The target is a DUF3861 family protein from Vibrio.

Target sequence: MFSLMKKQKHYTVTLTQMTGTDPNTVQTLTFEFEDRECLFKIIEKLKKGDIVEDNEVPRFALGLRLIGPLVMSNRKSSLFAEFVPHFKAFMANVKKRVKKS

Starting nanobody, numbered sequentially along the chain: QVQLVESGGGLVQAGGSLRLSCAASRRTSGIAVMAWFRQAPGKEREFVAKIWNKSGIPTYGDSVKGRFTISRDNAEYLVYLQMDSLKPEDTAVYYCAAQGIISRRLPGQLYDYWGQGTQVTVSS

In silico complex, binder last:
Amino acid sequence: MFSLMKKQKHYTVTLTQMTGTDPNTVQTLTFEFEDRECLFKIIEKLKKGDIVEDNEVPRFALGLRLIGPLVMSNRKSSLFAEFVPHFKAFMANVKKRVKKS
Amino acid sequence: QVQLVESGGGLVQAGGSLRLSCAASRRTSGIAVMAWFRQAPGKEREFVAKIWNKSGIPTYGDSVKGRFTISRDNAEYLVYLQMDSLKPEDTAVYYCAAQGIISRRLPGQLYDYWGQGTQVTVSS
Repeated sequence: MFSLMKKQKHYTVTLTQMTGTDPNTVQTLTFEFEDRECLFKIIEKLKKGDIVEDNEVPRFALGLRLIGPLVMSNRKSSLFAEFVPHFKAFMANVKKRVKKS
Repeated sequence: QVQLVESGGGLVQAGGSLRLSCAASRRTSGIAVMAWFRQAPGKEREFVAKIWNKSGIPTYGDSVKGRFTISRDNAEYLVYLQMDSLKPEDTAVYYCAAQGIISRRLPGQLYDYWGQGTQVTVSS
């Protein structure tokens, strides 16, 4: 199969809140998203950038992939329009640190 | 709250086909996954197929792969199980199940909603 590196990848997220031993406090969030980027390659790149501790890199990487496309796809909404330049500047700085490593 | 009602079960000869339907009461937007399970007499409940509500991507149990097809009609809140090339060992009660986007269950136990089941009997 010819693999187009630009094809959408499909992800599922399952996130369980584990709080003490009370079974009534267990909650699980399950949803899907699509992304052109490979999250696992991004995690490896970000580890080299020394931006956060290694054990926090999966959290940071996932956060960026979840929020980033939403900020950009809603960039004309007043809430997001004000934020877009700051988000772009932040991402540029993240990429710069990864390249310096 | 989601209520699930199965239909389409019955008696069929080996090699034949049936289509099961599962109607959700309303609003499947709070549902992440729809699935079919089955339970034969004296056996534990077995996963048959699931479909992700957003993407429509299906997954099948090994015993039915290539013979069964799960599909959905979100406009009508319906999920279907097309069962082809039926065998006597497919005889079971078939249950529709749904996994909520937010659930009070651990991973691996996530099906919050269950139908009452529909009988499928495959004769030799």

All the structures and changes in binding below come from computation, and none has been measured.

Step 1 tries S to L at binder position 55, G to E at 100 and I to L at 101. The predicted verdict is a loss. In the starting design, S55 in CDR2 hydrogen bonds to the target's H10 and E32, which a leucine side chain cannot do. In CDR3, G100 only grazes target T30, while I101 pairs with it backbone to backbone. The variant has no reliable pose, so the lost hydroxyl is only a suspect.

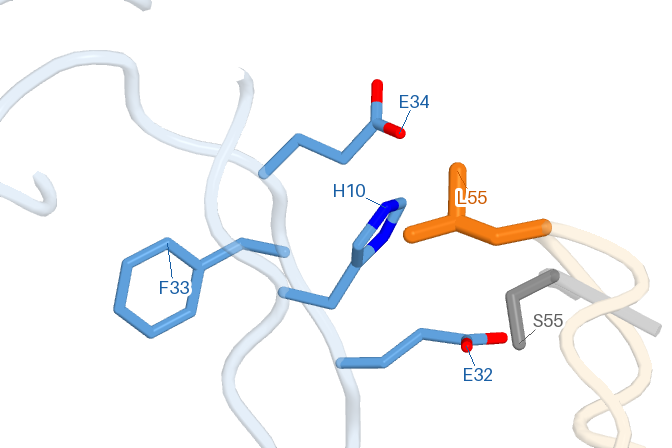
S to L at position 55 near target H10 and E32, with the old side chain gray, the new one orange and target residues blue. Here and below, any dashes link polar atoms that lie close in one sampled model; the text follows the consensus of the predictions, so the two can differ.

Step 2 makes S to N at position 55, Q to W at 99 and L to I at 106. The variant's predicted affinity is far lower than the starting design's. Before the change, the binder's Q99 hydrogen bonds to target T30 and its L106 rests on target V26. Tryptophan may be too bulky beside T30, and asparagine may not reproduce serine's bonding geometry, but there is no trustworthy pose to check.

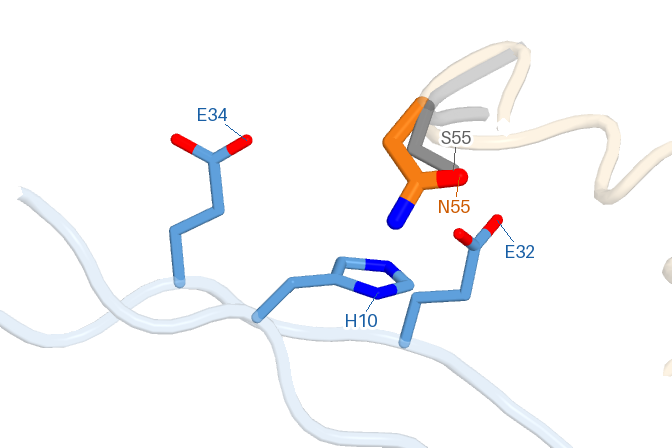
S to N at position 55 near target H10 and E32, with the variant laid onto the earlier design's pose.

Step 3 has S to T at position 55, I to T at 101 and R to S at 104. The binder is now expected to bind less readily. Threonine keeps the hydroxyl at 55 but adds a branch, and serine is probably too short to replace R104's hydrogen bond to the backbone of target N24. Again the binder cannot be placed with confidence.

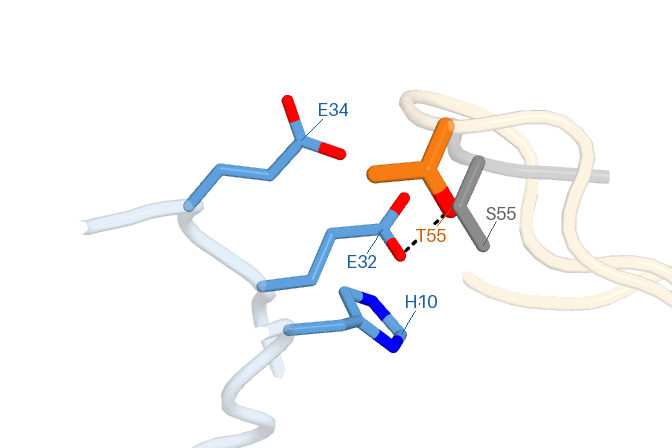
S to T at position 55, beside target H10, E32 and E34.

Step 4 pairs Q to I at position 99 with S to W at 103. The computed verdict is a large loss. Isoleucine cannot make Q99's hydrogen bond to target T30. The binder's S103 pairs its backbone with target T28, the way neighboring strands do, and a large ring could obstruct that close approach. With no dependable pose, this remains a guess.

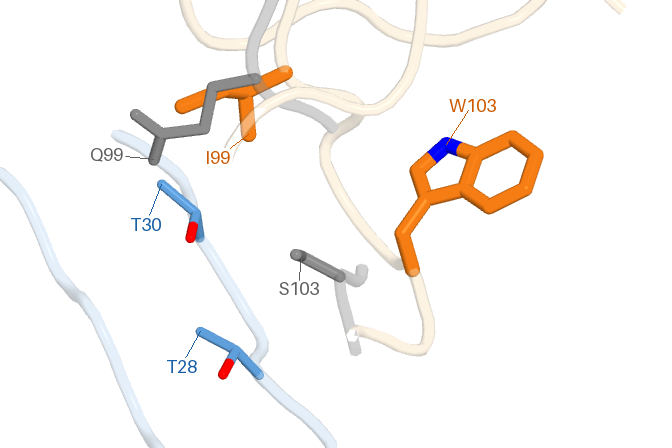
S to W at position 103 and Q to I at 99, with target T28 and T30.

Step 5 combines R to T at position 104 with L to P at 106. Predicted affinity is higher than the starting design's. T104 gives up the hydrogen bond to target N24 and lies against target T25. P106 leaves target V26 and just brushes N24 and T25, while the binder's R105 gains a backbone pairing with V26. Proline restricts the backbone, so it may help hold CDR3 in a shape that extends the pairing. The gain comes despite binder S55 losing its contacts with target H10 and binder Q99 losing its bond to target T30. Both substitutions carry forward.

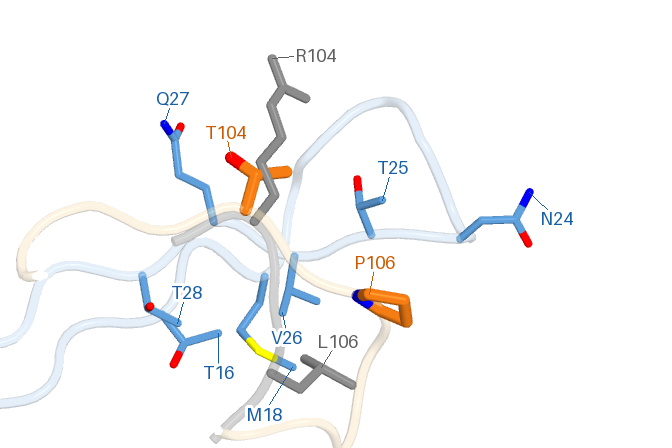
R to T at position 104 and L to P at 106, along target N24, T25, V26 and Q27.

Step 6 brings S to R at position 55, G to F at 100, S to G at 103 and P to R at 106. The binder is predicted to bind far less readily than the best design so far, and no clear pose emerges. Bulk arrives where binder S55 bonds to target E32 and where G100 skims target T30. Glycine at 103 and the loss of proline could also loosen the stretch that pairs with the target.

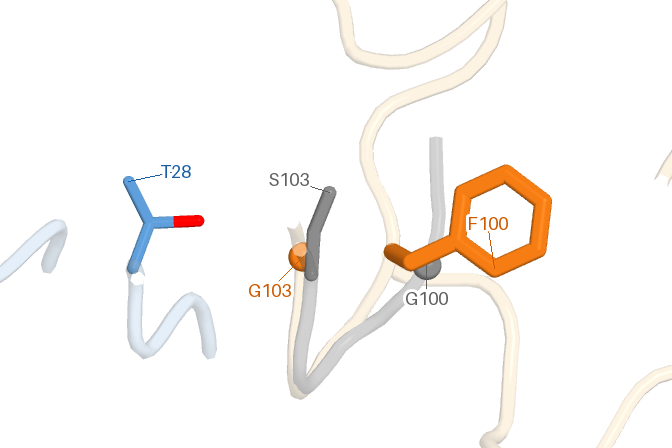
S to G at position 103 and G to F at 100, with target T28.

Step 7 tries V to A at position 33, K to R at 54 and Q to E at 109. The predicted verdict is a gain. Like the lysine, R54 lies against target E32 and bonds to it through the backbone, but it also packs against target E34 and forms a salt bridge with it. Arginine's broad, charged tip suits this acidic patch. Binder positions 33 and 109 make no lasting target contact before or after, so R54 is the likeliest cause, though it is not tested alone. All three are kept.

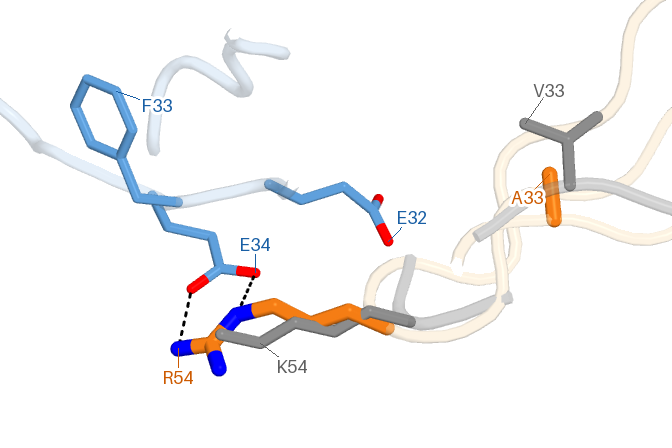
K to R at position 54 and V to A at 33, with target E32, F33 and E34.

Step 8 makes Q to L at position 99, T to R at 104, L to P at 110 and D to N at 112. Modelled affinity rises above that of the best design so far. Q99 had been only grazing target T30, whereas L99 packs against it, plausibly using threonine's methyl group. T104 had rested on target T25, and the restored arginine now hydrogen bonds to T25 and Q27 and lies along Q27. The binder's P107 also settles against target N24. Positions 110 and 112 have no stable target contact in either version. The four carry forward and share the credit.

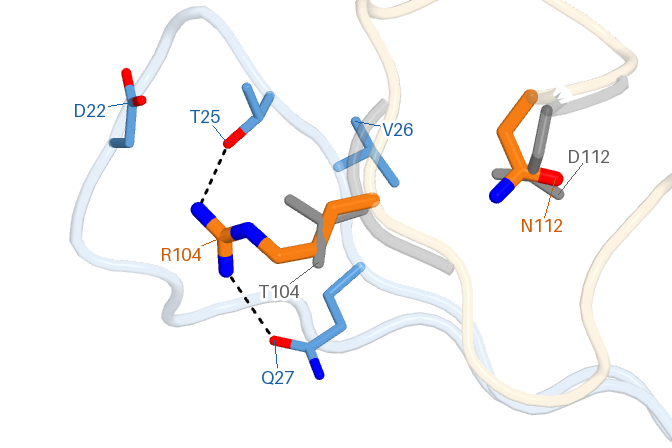
T to R at position 104 and D to N at 112, with target D22, T25 and Q27.

Step 9 pairs R to E at position 105 with P to N at 106. The binder is expected to bind much less readily. R105 had paired its backbone with target V26 and hydrogen bonded to target T28, but E105 hardly reaches V26. N106 only brushes target N24, and the neighboring R104 loses its bonds to target T25 and Q27. Glutamate has the same backbone groups as arginine, so the lost pairing suggests that this whole part of the loop shifts.

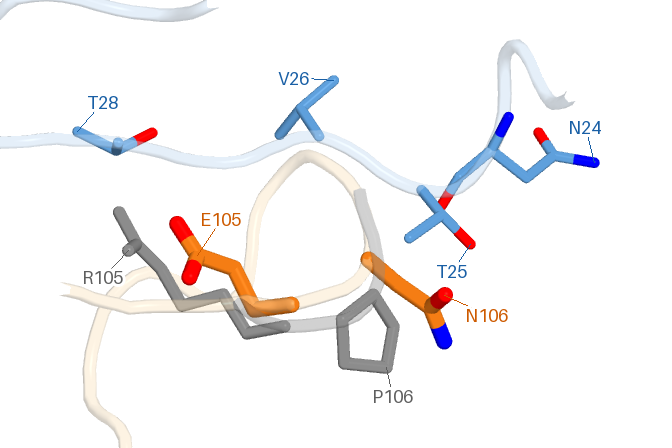
R to E at position 105 and P to N at 106, beside target N24, V26 and T28.

Step 10 has N to D at position 53, R to W at 105 and P to Y at 107. The computed verdict is a heavy loss. D53, like the asparagine, scarcely meets target E32. W105 has a backbone bond to target T28 but loses the pairing with V26, and Y107 rests on target P23 and V26 instead of N24 and V26. Binder L99 no longer packs against target T30, and R104 loses both hydrogen bonds. The rings find contacts, apparently at the cost of the loop's overall fit.

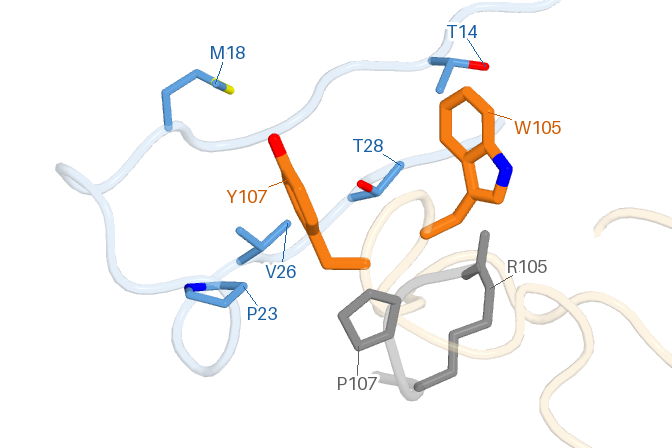
R to W at position 105 and P to Y at 107 near target P23, V26 and T28, with the old binder laid onto the new pose.

Step 11 combines S to T at position 55, R to D at 104 and P to E at 106. Predicted affinity is far below that of the best design so far, and the pose is uncertain. Aspartate is a short substitute for the arginine that bonds to target T25 and Q27. Two new acids may also be unwelcome near a target loop that carries D22, and the threonine could disturb the fit at target H10 and E32.

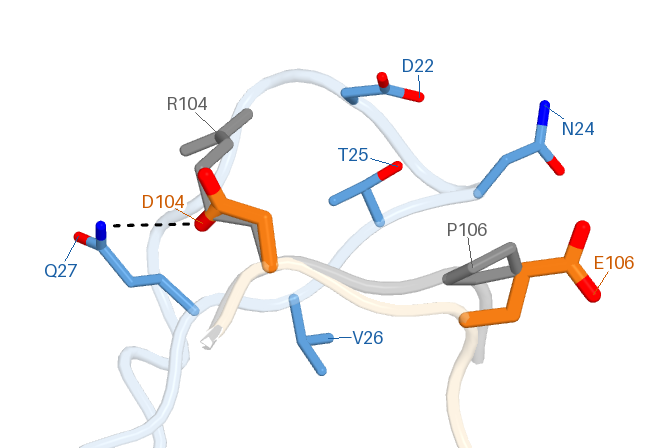
R to D at position 104 and P to E at 106, near target D22, N24, T25 and Q27.

Step 12 brings I to V at position 57, L to F at 99 and R to H at 104. The binder is predicted to bind far less readily. V57 still rests on target H10 and F99 on target T30, while H104 keeps the packing on target Q27 but neither hydrogen bond. Binder W52 and S55 gain contacts with H10. However, R54 stops packing against target E34, and R105 trades its pairing with target V26 and its bond to T28 for a backbone bond to T28. The weakened hold at the CDR3 end seems to outweigh the additions.

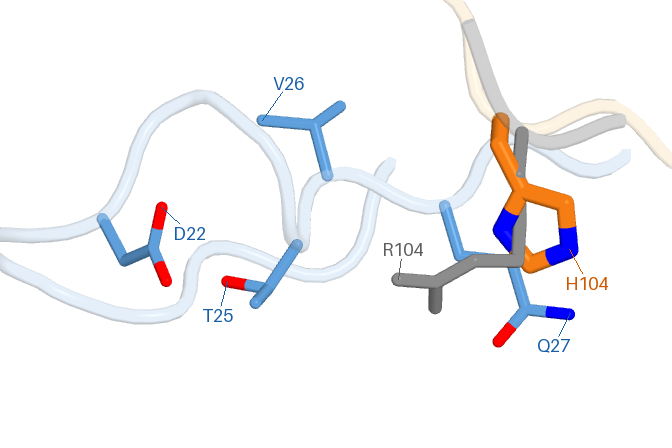
R to H at position 104, facing target T25 and Q27.

Step 13 tries S to Y at position 103 and P to I at 106. The predicted verdict is a large loss, with no convincing pose. As in step 4, a ring replaces the small residue that pairs with target T28. Isoleucine also removes the proline's constraint beside target N24 and T25, so either substitution could be responsible.

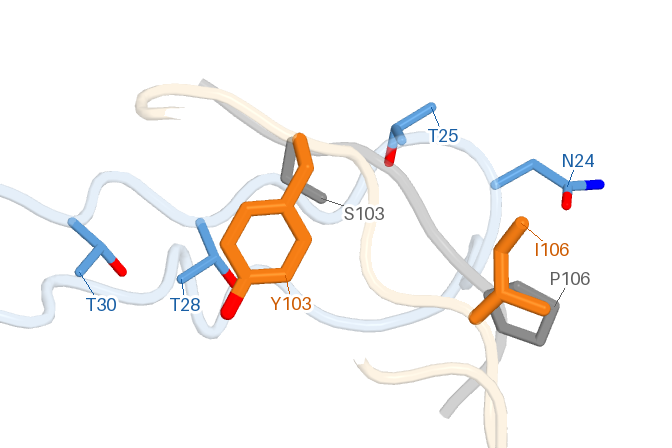
S to Y at position 103 and P to I at 106, with target N24, T25 and T28.

Step 14 makes R to I at position 54 and R to E at 104. Computed affinity is lower than that of the best design so far. I54 keeps the backbone bond and packing at target E32 but loses E34, salt bridge included. E104 bonds to and rests on target T25 but loses Q27. Each position keeps only part of its role, and replacing two positive charges probably suits these acidic surroundings poorly.

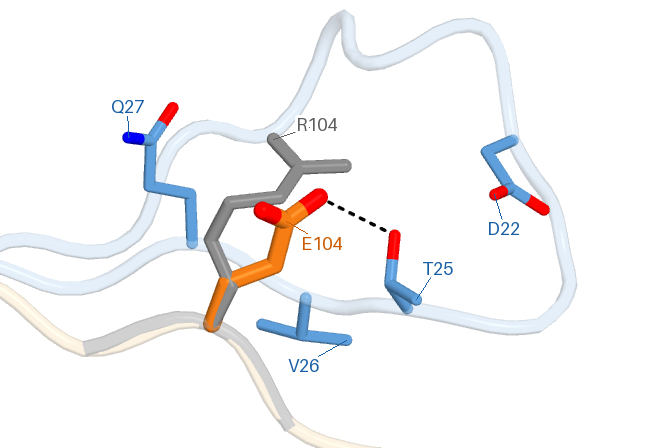
R to E at position 104, near target D22, T25 and Q27.

Step 15 has R to Y at position 54, S to K at 55 and P to F at 106. The binder is expected to bind much less readily, and its placement is unresolved. Tyrosine cannot form the salt bridge with target E34, and the proline is gone again. Lysine might seem a match for target E32, but it may be too long for the spot serine fills between E32 and H10.

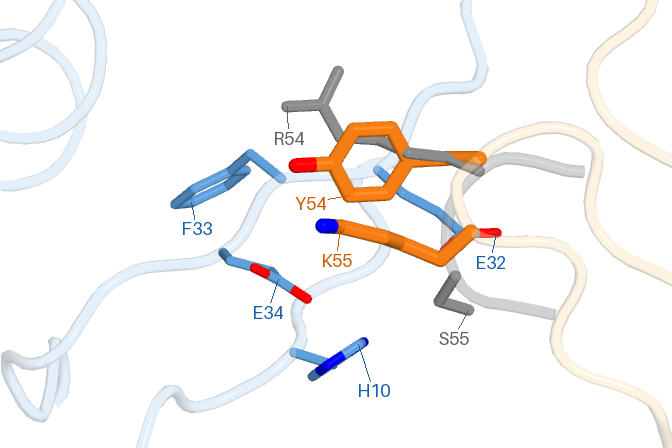
R to Y at position 54 and S to K at 55, with target H10, E32 and E34.

Step 16 combines W to F at position 52, L to Y at 99, I to V at 102 and R to E at 104. The modelled verdict is a large loss. The binder's W52 spans target T12, T30 and E32, and a smaller ring may cover them less well. Tyrosine adds bulk at T30, valine trims a residue that only skims target Q27 to L29, and glutamate replaces the arginine at T25 and Q27. No credible pose is available to separate these effects.

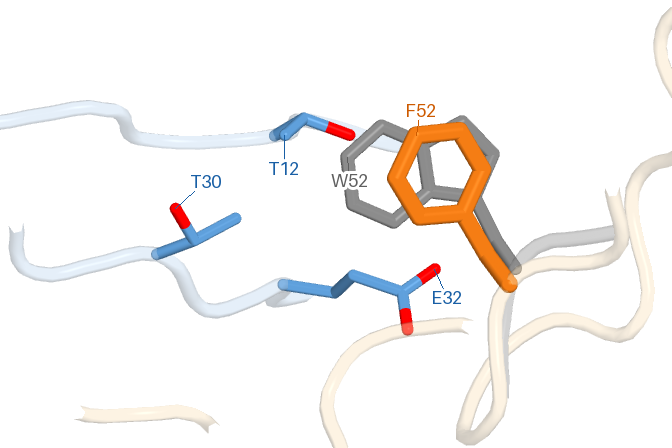
W to F at position 52, over target T12, T30 and E32.

Step 17 brings I to L at position 57, I to L at 102 and R to V at 104. Predicted affinity is about the same, so the best design so far stays. L57 keeps the contact with target H10, and L102 now packs against target L29. V104 makes no hydrogen bonds but rests on target T25 and Q27, and binder P107 gains contact with T25. The added packing may make up for the lost bonds, which means arginine is not essential at 104.

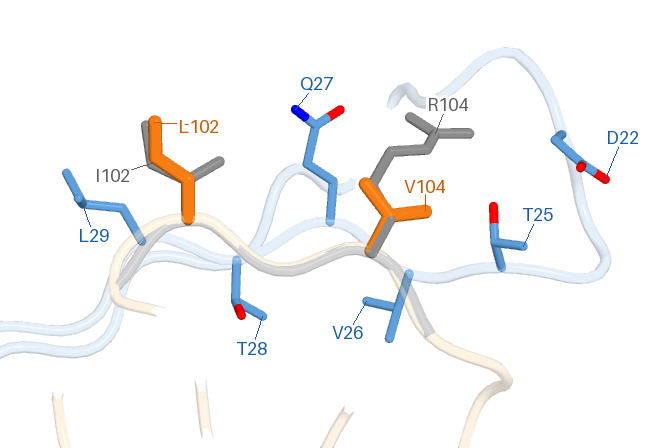
R to V at position 104 and I to L at 102, along target T25, Q27 and L29.

The best design overall is the one from step 8, predicted to bind far better than the start, with a moderately confident interface. It carries V to A at 33, K to R at 54, Q to L at 99, L to P at 106, Q to E at 109, L to P at 110 and D to N at 112, with position 104 back at arginine.

Final sequence: QVQLVESGGGLVQAGGSLRLSCAASRRTSGIAAMAWFRQAPGKEREFVAKIWNRSGIPTYGDSVKGRFTISRDNAEYLVYLQMDSLKPEDTAVYYCAALGIISRRPPGEPYNYWGQGTQVTVSS

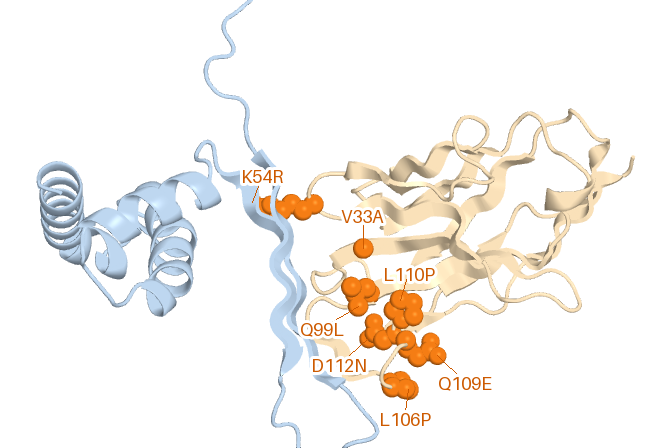
The final complex, with the target pale blue, the binder pale orange and the side chains that differ from the start as orange spheres.

For this target, the predictions favor a CDR3 that lies along an exposed strand, with binder positions 101, 103 and 105 pairing backbone to backbone with target T30, T28 and V26. They favor serine at 103, arginine at 105 and prolines at 106 and 107, probably to preserve that shape. Binder L99 and A32 pack against target T30. At 104, arginine can hydrogen bond to target T25 and Q27, though threonine and valine also do well there in the combinations tried.

In CDR2, the predictions favor tryptophan at 52 across target T12, T30 and E32, arginine at 54 for target E34, serine at 55 for target H10 and E32, and isoleucine or leucine at 57 against H10. They argue against anything larger than serine at 55, aromatic rings at 99, 103, 105 or 107, acids at 104 to 106, and giving up the proline at 106. Every substitution was tried alongside others, so these preferences are inferred from combinations.